# Shaping a nanobody against a Marinobacter AraC family regulator

The surface this nanobody covers is a patch of β-strands and an adjoining loop, with polar side chains interspersed among small hydrophobic ones. It belongs to an AraC family transcriptional regulator from Marinobacter, of which the sequence may represent one domain.

Target: MYPVLLLIILLAVSGPGYGQSAESVAGAAGLDADIASLEAEVAQLGQSVFSLEEELLHPADTRVEIFVSLPGRSALAPDSLVLHIDGQPVSSHLYSLRERTALQEGGVQRIYIGNLALGSHQLQASLTAQAANDRFVRHDTTFTFRKRRGETRLKLLLDAPAPAHEPVITLRELK

Starting nanobody: QVQLVESGGGLVQPGRSLRLSCAASGYTGSIFYMAWYRQAPGKQRELVASIFSNGVTYYADSVKGRFTISRDNGKNTVYLQMNSLKPEDTAVYYCNVEPPRYWGQGTQVTVSS

Backbone model:
Amino acid sequence: MYPVLLLIILLAVSGPGYGQSAESVAGAAGLDADIASLEAEVAQLGQSVFSLEEELLHPADTRVEIFVSLPGRSALAPDSLVLHIDGQPVSSHLYSLRERTALQEGGVQRIYIGNLALGSHQLQASLTAQAANDRFVRHDTTFTFRKRRGETRLKLLLDAPAPAHEPVITLRELK
Amino acid sequence: QVQLVESGGGLVQPGRSLRLSCAASGYTGSIFYMAWYRQAPGKQRELVASIFSNGVTYYADSVKGRFTISRDNGKNTVYLQMNSLKPEDTAVYYCNVEPPRYWGQGTQVTVSS
Repeated sequence: MYPVLLLIILLAVSGPGYGQSAESVAGAAGLDADIASLEAEVAQLGQSVFSLEEELLHPADTRVEIFVSLPGRSALAPDSLVLHIDGQPVSSHLYSLRERTALQEGGVQRIYIGNLALGSHQLQASLTAQAANDRFVRHDTTFTFRKRRGETRLKLLLDAPAPAHEPVITLRELK
Repeated sequence: QVQLVESGGGLVQPGRSLRLSCAASGYTGSIFYMAWYRQAPGKQRELVASIFSNGVTYYADSVKGRFTISRDNGKNTVYLQMNSLKPEDTAVYYCNVEPPRYWGQGTQVTVSS
């Protein structure tokens, strides 16, 4: 991910030579408004550049994105999630308290973006987590999915539903 | 603490075989992912072969048909049978297990006449 360019222009002084004159409060207010407008334009350009860079790095025609979420108000507290596609490691993520809280409150995480050849692929996943009954649980699973031309967005739903608190990972394709 | 100990590397002539092994001592529970990577001088580390807890295997195209990965879950040990070795197989071979990601110190394999 490339850094966003922040351009700050400080305008001071008019006049020939080395002399400087103080700008009035009204002139300083107008300069502050121009700076704020430029900062807004730089922020908008930064978003556009980020979108173009992502398109260049991950062309949409073969792009695969994988998201993670918890269903409803799950009390599952993910500890780690390891992902492999066709035997290649694509993510090894350790969850912070902040991230667990965000997921439990309905947040969605993008854990992978990349490009895959057209055809069938396997996604291998290993979840470690603390379930609502304070037990640490682990679930290893393999999914098969098909990569078609165009963007492919997949969601991993992580759960350990009561009363058994057995871990379940479900894979869904997002439209 | 988890320690990965590779063994079985060495110097061999082209066309010969080697068998690498790696024991993951101190690992608690079953290992999801075990793999062999290799790194030749001046090159990036690359995946050679991997095996998952359900027995599914994957191989790099350059080694398919010549190399076989296997595991002994009772010993938390992964093996790489390397047949029909070629000079381009010369590299340091690293054992890898997950989760979390652990690496061995590597074992040298040299294939030359």

All structures and binding effects here are computed predictions, not measurements. Numbering runs sequentially along each chain, without an antibody scheme. Each candidate is built from, and compared with, the best design so far.

## R101H

The binder's Arg101, in CDR3, only grazes target Pro89. Where is R101H predicted to rank against the starting design?

Result: About level, so the change is not kept. His101 makes no stable contact, while binder Glu98 now rests against target Val82. The arginine probably contributes little.

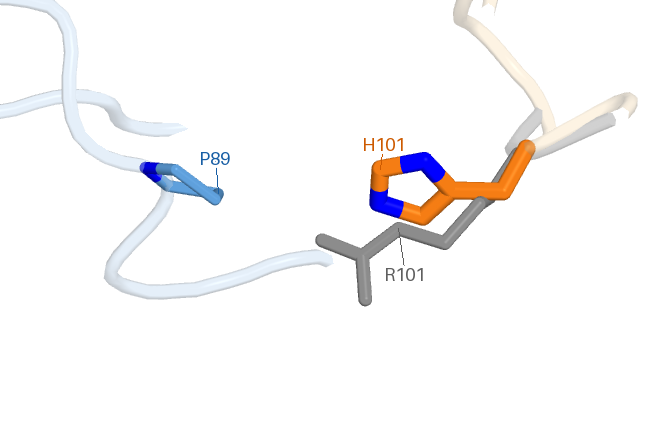
R101H beside target Pro89, with the old side chain gray, the new one orange and target residues blue. Here and below, any dashes link polar atoms that lie close in one sampled model; a bond that most other predictions lack is treated as absent in the text.

## S30Y + Y33F

In the binder's CDR1, Ser30 hydrogen-bonds through its backbone to target Arg138, and Tyr33 lies against target His84. Is S30Y + Y33F positive, negative or null for predicted affinity?

Result: Negative, most likely. The candidate has no reliable placement on the target. Added bulk at 30 or the lost hydroxyl at 33 could be responsible.

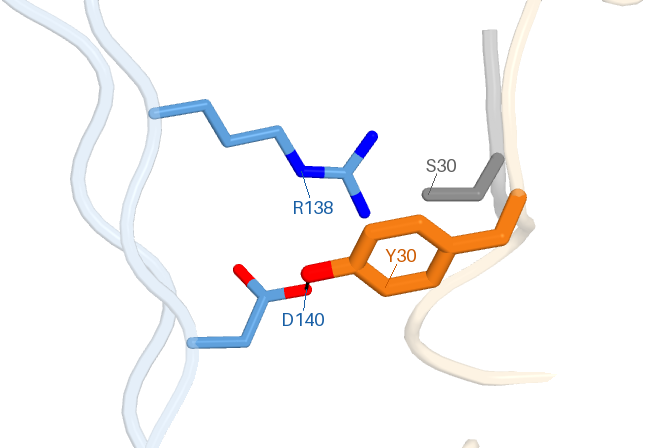
S30Y near target Arg138 and Asp140.

## S53Y

The binder's Ser53, in CDR2, hydrogen-bonds to target Asp140. Would S53Y be expected to bind better or worse?

Result: Far worse, with no dependable binding arrangement. Tyrosine retains a hydroxyl, but its ring may not fit where a serine does.

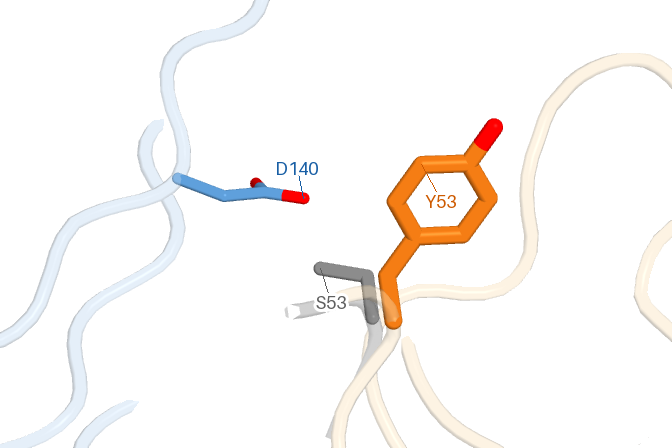
S53Y near target Asp140, overlaid on the earlier design's pose.

## F52Y

The binder's Phe52, in CDR2, sits against target His84, Gly87 and Gln124. What is the predicted binding outcome of F52Y?

Result: An improvement, making this the best design so far. Tyr52 keeps those contacts and adds a hydrogen bond to His84. Binder Phe32 also gains contact with His84, and binder Pro99 with target Val82. The hydroxyl likely finds a polar partner without costing the ring its fit.

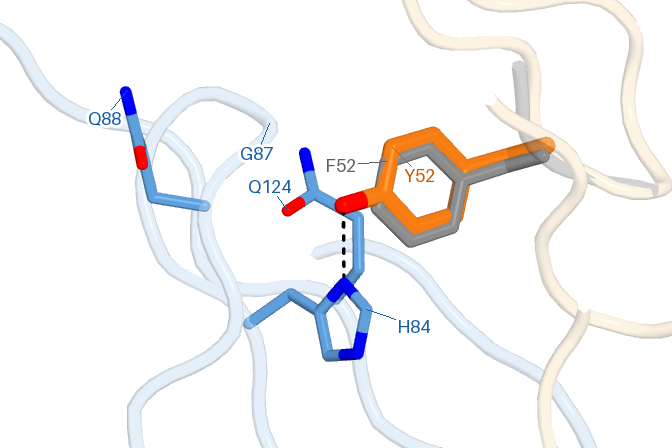
F52Y among target His84, Gly87, Gln88 and Gln124.

## Y33H

The binder's Tyr33 leans on target His84. How should Y33H rank in predicted binding against the best design so far?

Result: Far below it, and the model cannot place the binder with confidence. Histidine's smaller, more polar ring may cover this spot poorly.

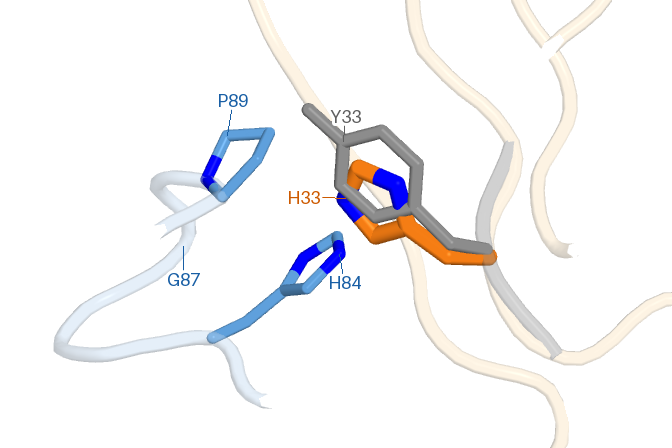
Y33H near target His84, Gly87 and Pro89, overlaid on the earlier pose.

## S50Y + E98F

The binder's Ser50, in CDR2, brushes target Gly87, while its Glu98, in CDR3, hydrogen-bonds to target His84. Would you rate S50Y + E98F positive, negative or null for computed affinity?

Result: Strongly negative, with no convincing pose. The new rings may crowd the interface, and phenylalanine cannot replace glutamate's hydrogen bond. Their effects cannot be separated here.

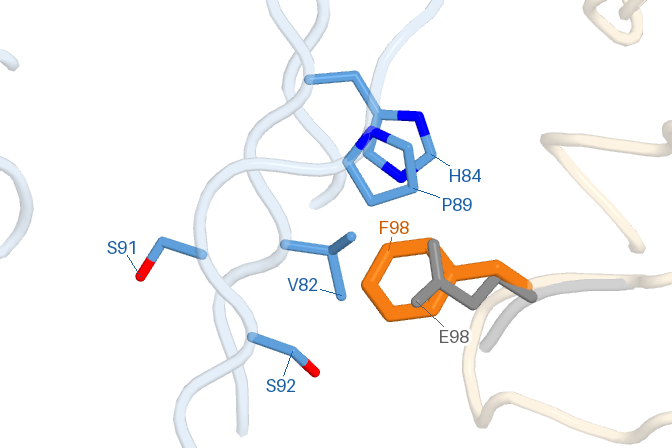
E98F near target Val82, His84 and Pro89, overlaid on the earlier pose.

## Y33M

Y33M puts a flexible hydrophobic chain in place of the binder's ring against target His84. Is it predicted to bind better or worse?

Result: Much worse, and its placement is uncertain. Hydrophobicity alone seems insufficient; the site may need tyrosine's flat shape, its hydroxyl, or both.

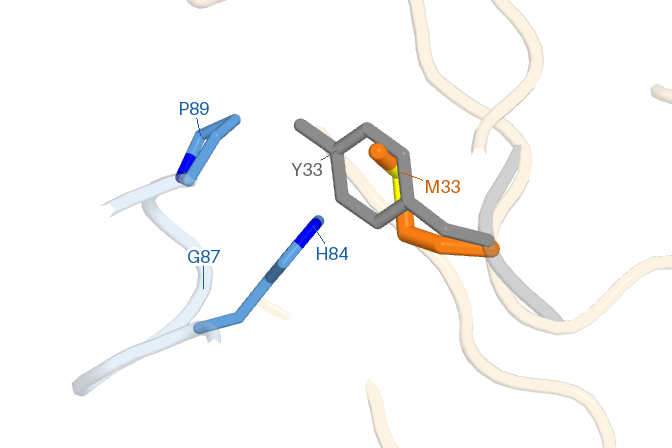
Y33M near target His84, Gly87 and Pro89, overlaid on the earlier pose.

## Y58N

The binder's Tyr58, in CDR2, covers target Asp86, Gly87 and Gln124 and hydrogen-bonds to Gln122 and Gln124. What does Y58N do to modelled binding?

Result: A large reduction. Asn58 retains only the contact with Gly87. Asparagine can form hydrogen bonds, but is probably too short to reach the glutamines.

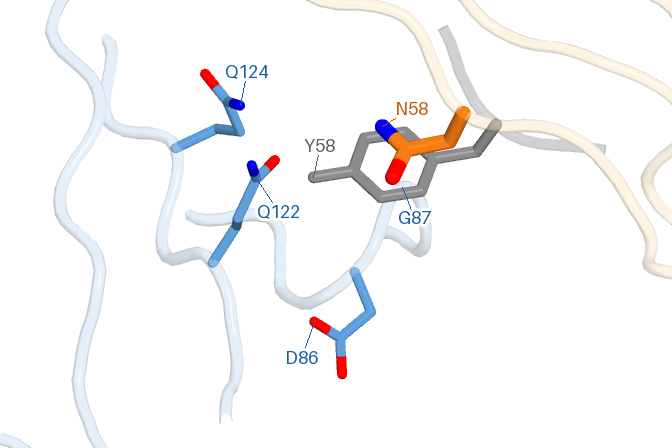
Y58N with target Asp86, Gly87, Gln122 and Gln124.

## S53A + R101L

The binder's Ser53 hydrogen-bonds to target Asp140, and its Arg101 skims target Pro89. Where should S53A + R101L rank in predicted binding?

Result: Above the best design so far, so both changes carry forward. Ala53 only brushes target Arg138 and Asp140, Leu101 grazes Pro89, and binder Pro99 loses contact with target Val82. These contacts do not explain the gain, and neither change can be credited alone. The serine's hydrogen bond appears dispensable in this combination.

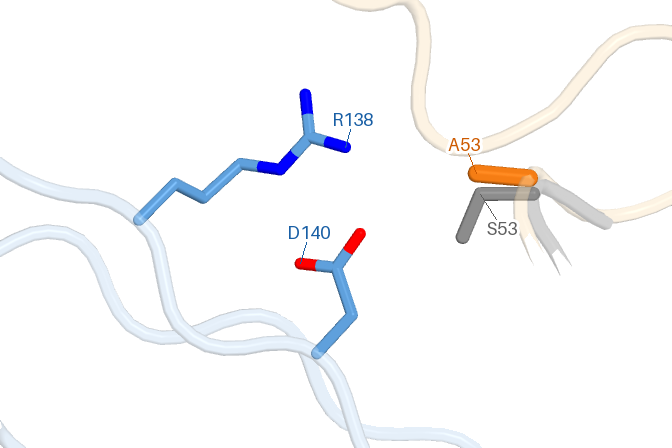
S53A near target Arg138 and Asp140.

## E98N

The binder's Glu98 rests on target Val82 and hydrogen-bonds to His84. Is E98N expected to be positive, negative or null for affinity?

Result: Strongly negative, with no trustworthy pose. Asparagine is shorter and uncharged, and either difference could weaken the link to His84.

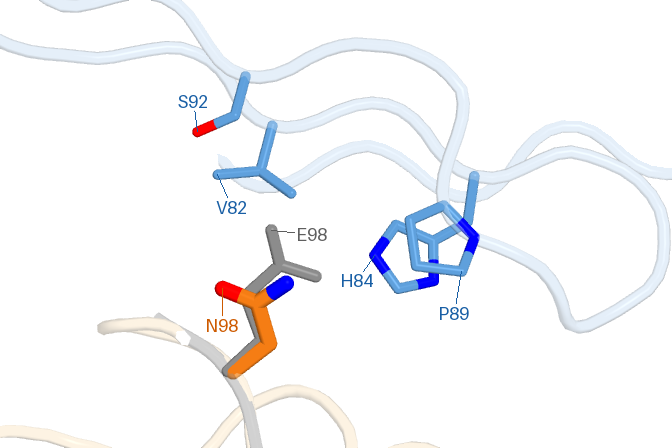
E98N near target Val82, His84 and Pro89, overlaid on the earlier pose.

## Y33W + L101N

In the best design so far, binder Tyr33 lies against target His84, Gly87 and Pro89 and hydrogen-bonds to the Gly87 backbone. Binder Leu101 lightly touches Pro89. Would Y33W + L101N bind better or worse in the model?

Result: Far worse, without a reliable placement. Tryptophan is bulkier and lacks the hydroxyl, which fits the earlier losses at 33, though Asn101 may also contribute.

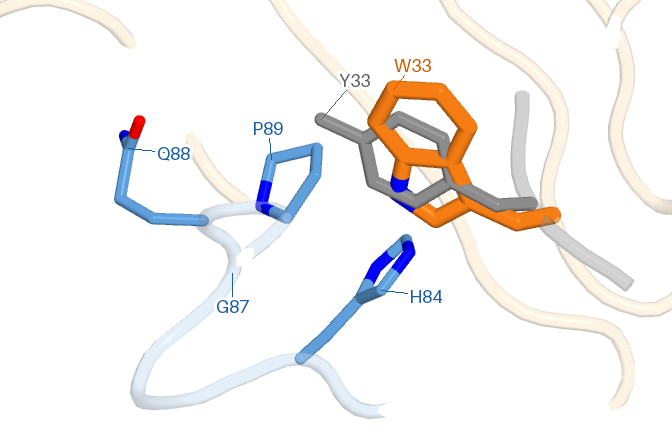
Y33W with target His84, Gly87, Gln88 and Pro89.

## F32W + Y33D

The binder's Phe32, in CDR1, spans target Val82, His84, Gln124, Ala125, Ser126 and Asp140. Neighboring Tyr33 engages target His84, Gly87 and Pro89. What binding outcome is predicted for F32W + Y33D?

Result: A steep reduction, and no pose is well supported. Tryptophan may overfill the space at 32 while aspartate leaves a gap at 33. Either could account for the loss.

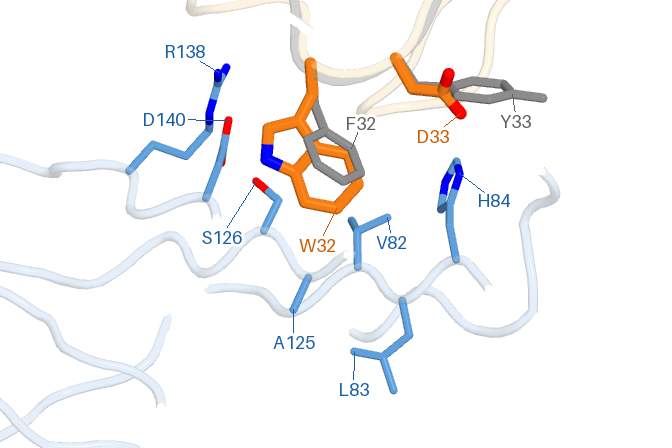
F32W + Y33D near target Val82, His84, Ser126 and Asp140, overlaid on the earlier pose.

## S50Y + Y52R

The binder's Ser50 now hydrogen-bonds to the backbone of target Gly87. Its Tyr52 hydrogen-bonds to target His84 and sits against His84, Gly87 and Gln124. How does S50Y + Y52R rank in computed binding?

Result: Far below the best design so far, with its position on the target unresolved. Arginine gives up a well-seated ring, and Tyr50 may crowd the loop. Both candidates carrying S50Y lose, but neither isolates it.

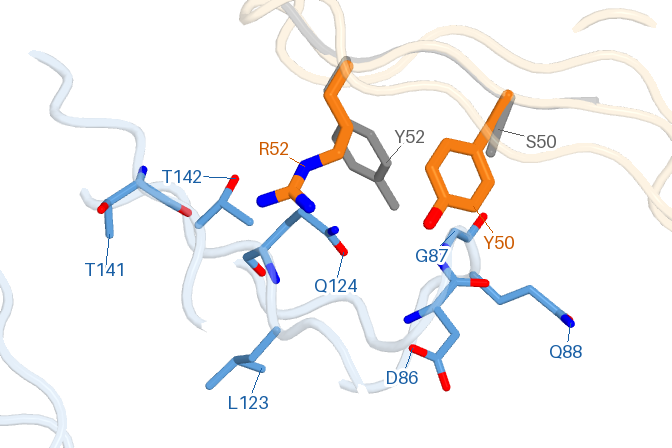
S50Y + Y52R near target Asp86, Gly87, Gln88 and Gln124, overlaid on the earlier pose.

## S30R

The binder's Ser30 now hydrogen-bonds to target Arg138 through both backbone and side chain. Is S30R positive, negative or null for predicted affinity?

Result: Negative, most likely. Arg30 makes only glancing contact with Arg138, and the hydrogen bonds are gone. Like charges may repel, or size may be the problem, which would also fit the loss seen with S30Y + Y33F.

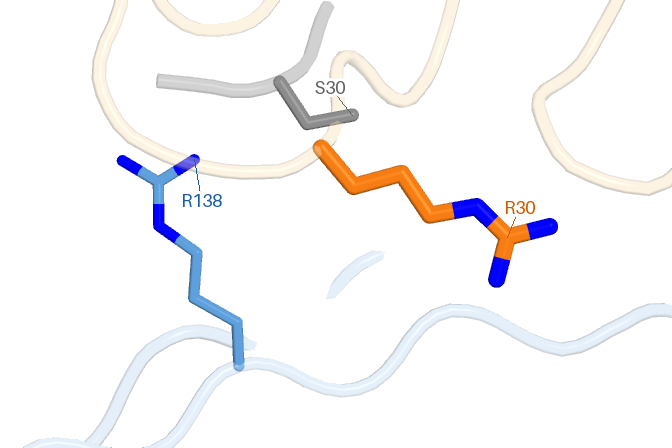
S30R beside target Arg138.

## E98D

The binder's Glu98 touches target Val82 and hydrogen-bonds to His84. Would E98D be expected to bind better or worse?

Result: Better, and the change is kept. Asp98 preserves the hydrogen bond and now nestles against His84. Binder Pro99 regains contact with Val82, while binder Ser30 keeps only its backbone bond to target Arg138. Because the similarly sized asparagine fares so poorly, the carboxylate probably matters, and the shorter chain may seat it better.

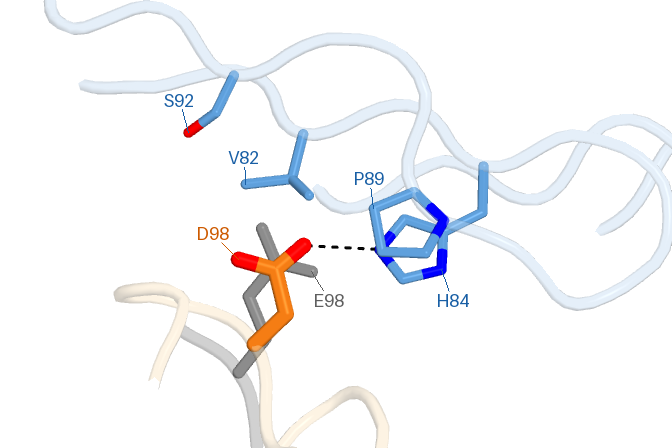
E98D with target Val82, His84, Pro89 and Ser92.

## The final design

The best design overall carries F52Y + S53A + E98D + R101L. It is predicted to bind far better than the starting nanobody, with a confidently modelled interface.

Final nanobody: QVQLVESGGGLVQPGRSLRLSCAASGYTGSIFYMAWYRQAPGKQRELVASIYANGVTYYADSVKGRFTISRDNGKNTVYLQMNSLKPEDTAVYYCNVDPPLYWGQGTQVTVSS

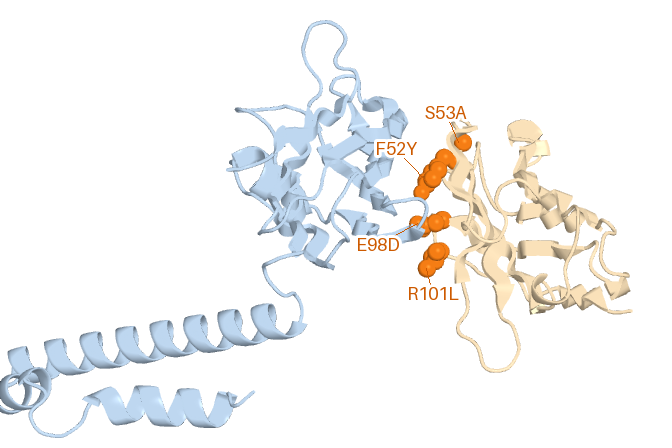
The final complex, with the target pale blue, the binder pale orange and side chains that differ from the start as orange spheres.

## What this target wants

The predictions favor surrounding target His84 with aromatic rings and an acidic partner. On the binder, Phe32 stretches across the strands, Tyr33 covers His84 and Pro89 while bonding to the Gly87 backbone, and Tyr52 hydrogen-bonds to His84 and Gln124. Position 98 favors a carboxylate, with aspartate ahead of glutamate. Tyr58 supplies the reach to bond with target Gln122 and Gln124.

Around this core, the predictions favor small binder residues: serine at 30 for target Arg138, serine at 50 for the Gly87 backbone, and alanine or serine at 53. Binder Leu47, Pro99 and Leu101 rest on target Gln88, Val82 and Pro89, respectively. The evidence for Phe32, Ser50, Ala53 and Leu101 is less direct, since it comes from paired changes.

The modelled outcomes argue against replacing Tyr33, shortening Tyr58, removing the charge at 98, adding bulk at 53, or placing an arginine opposite target Arg138.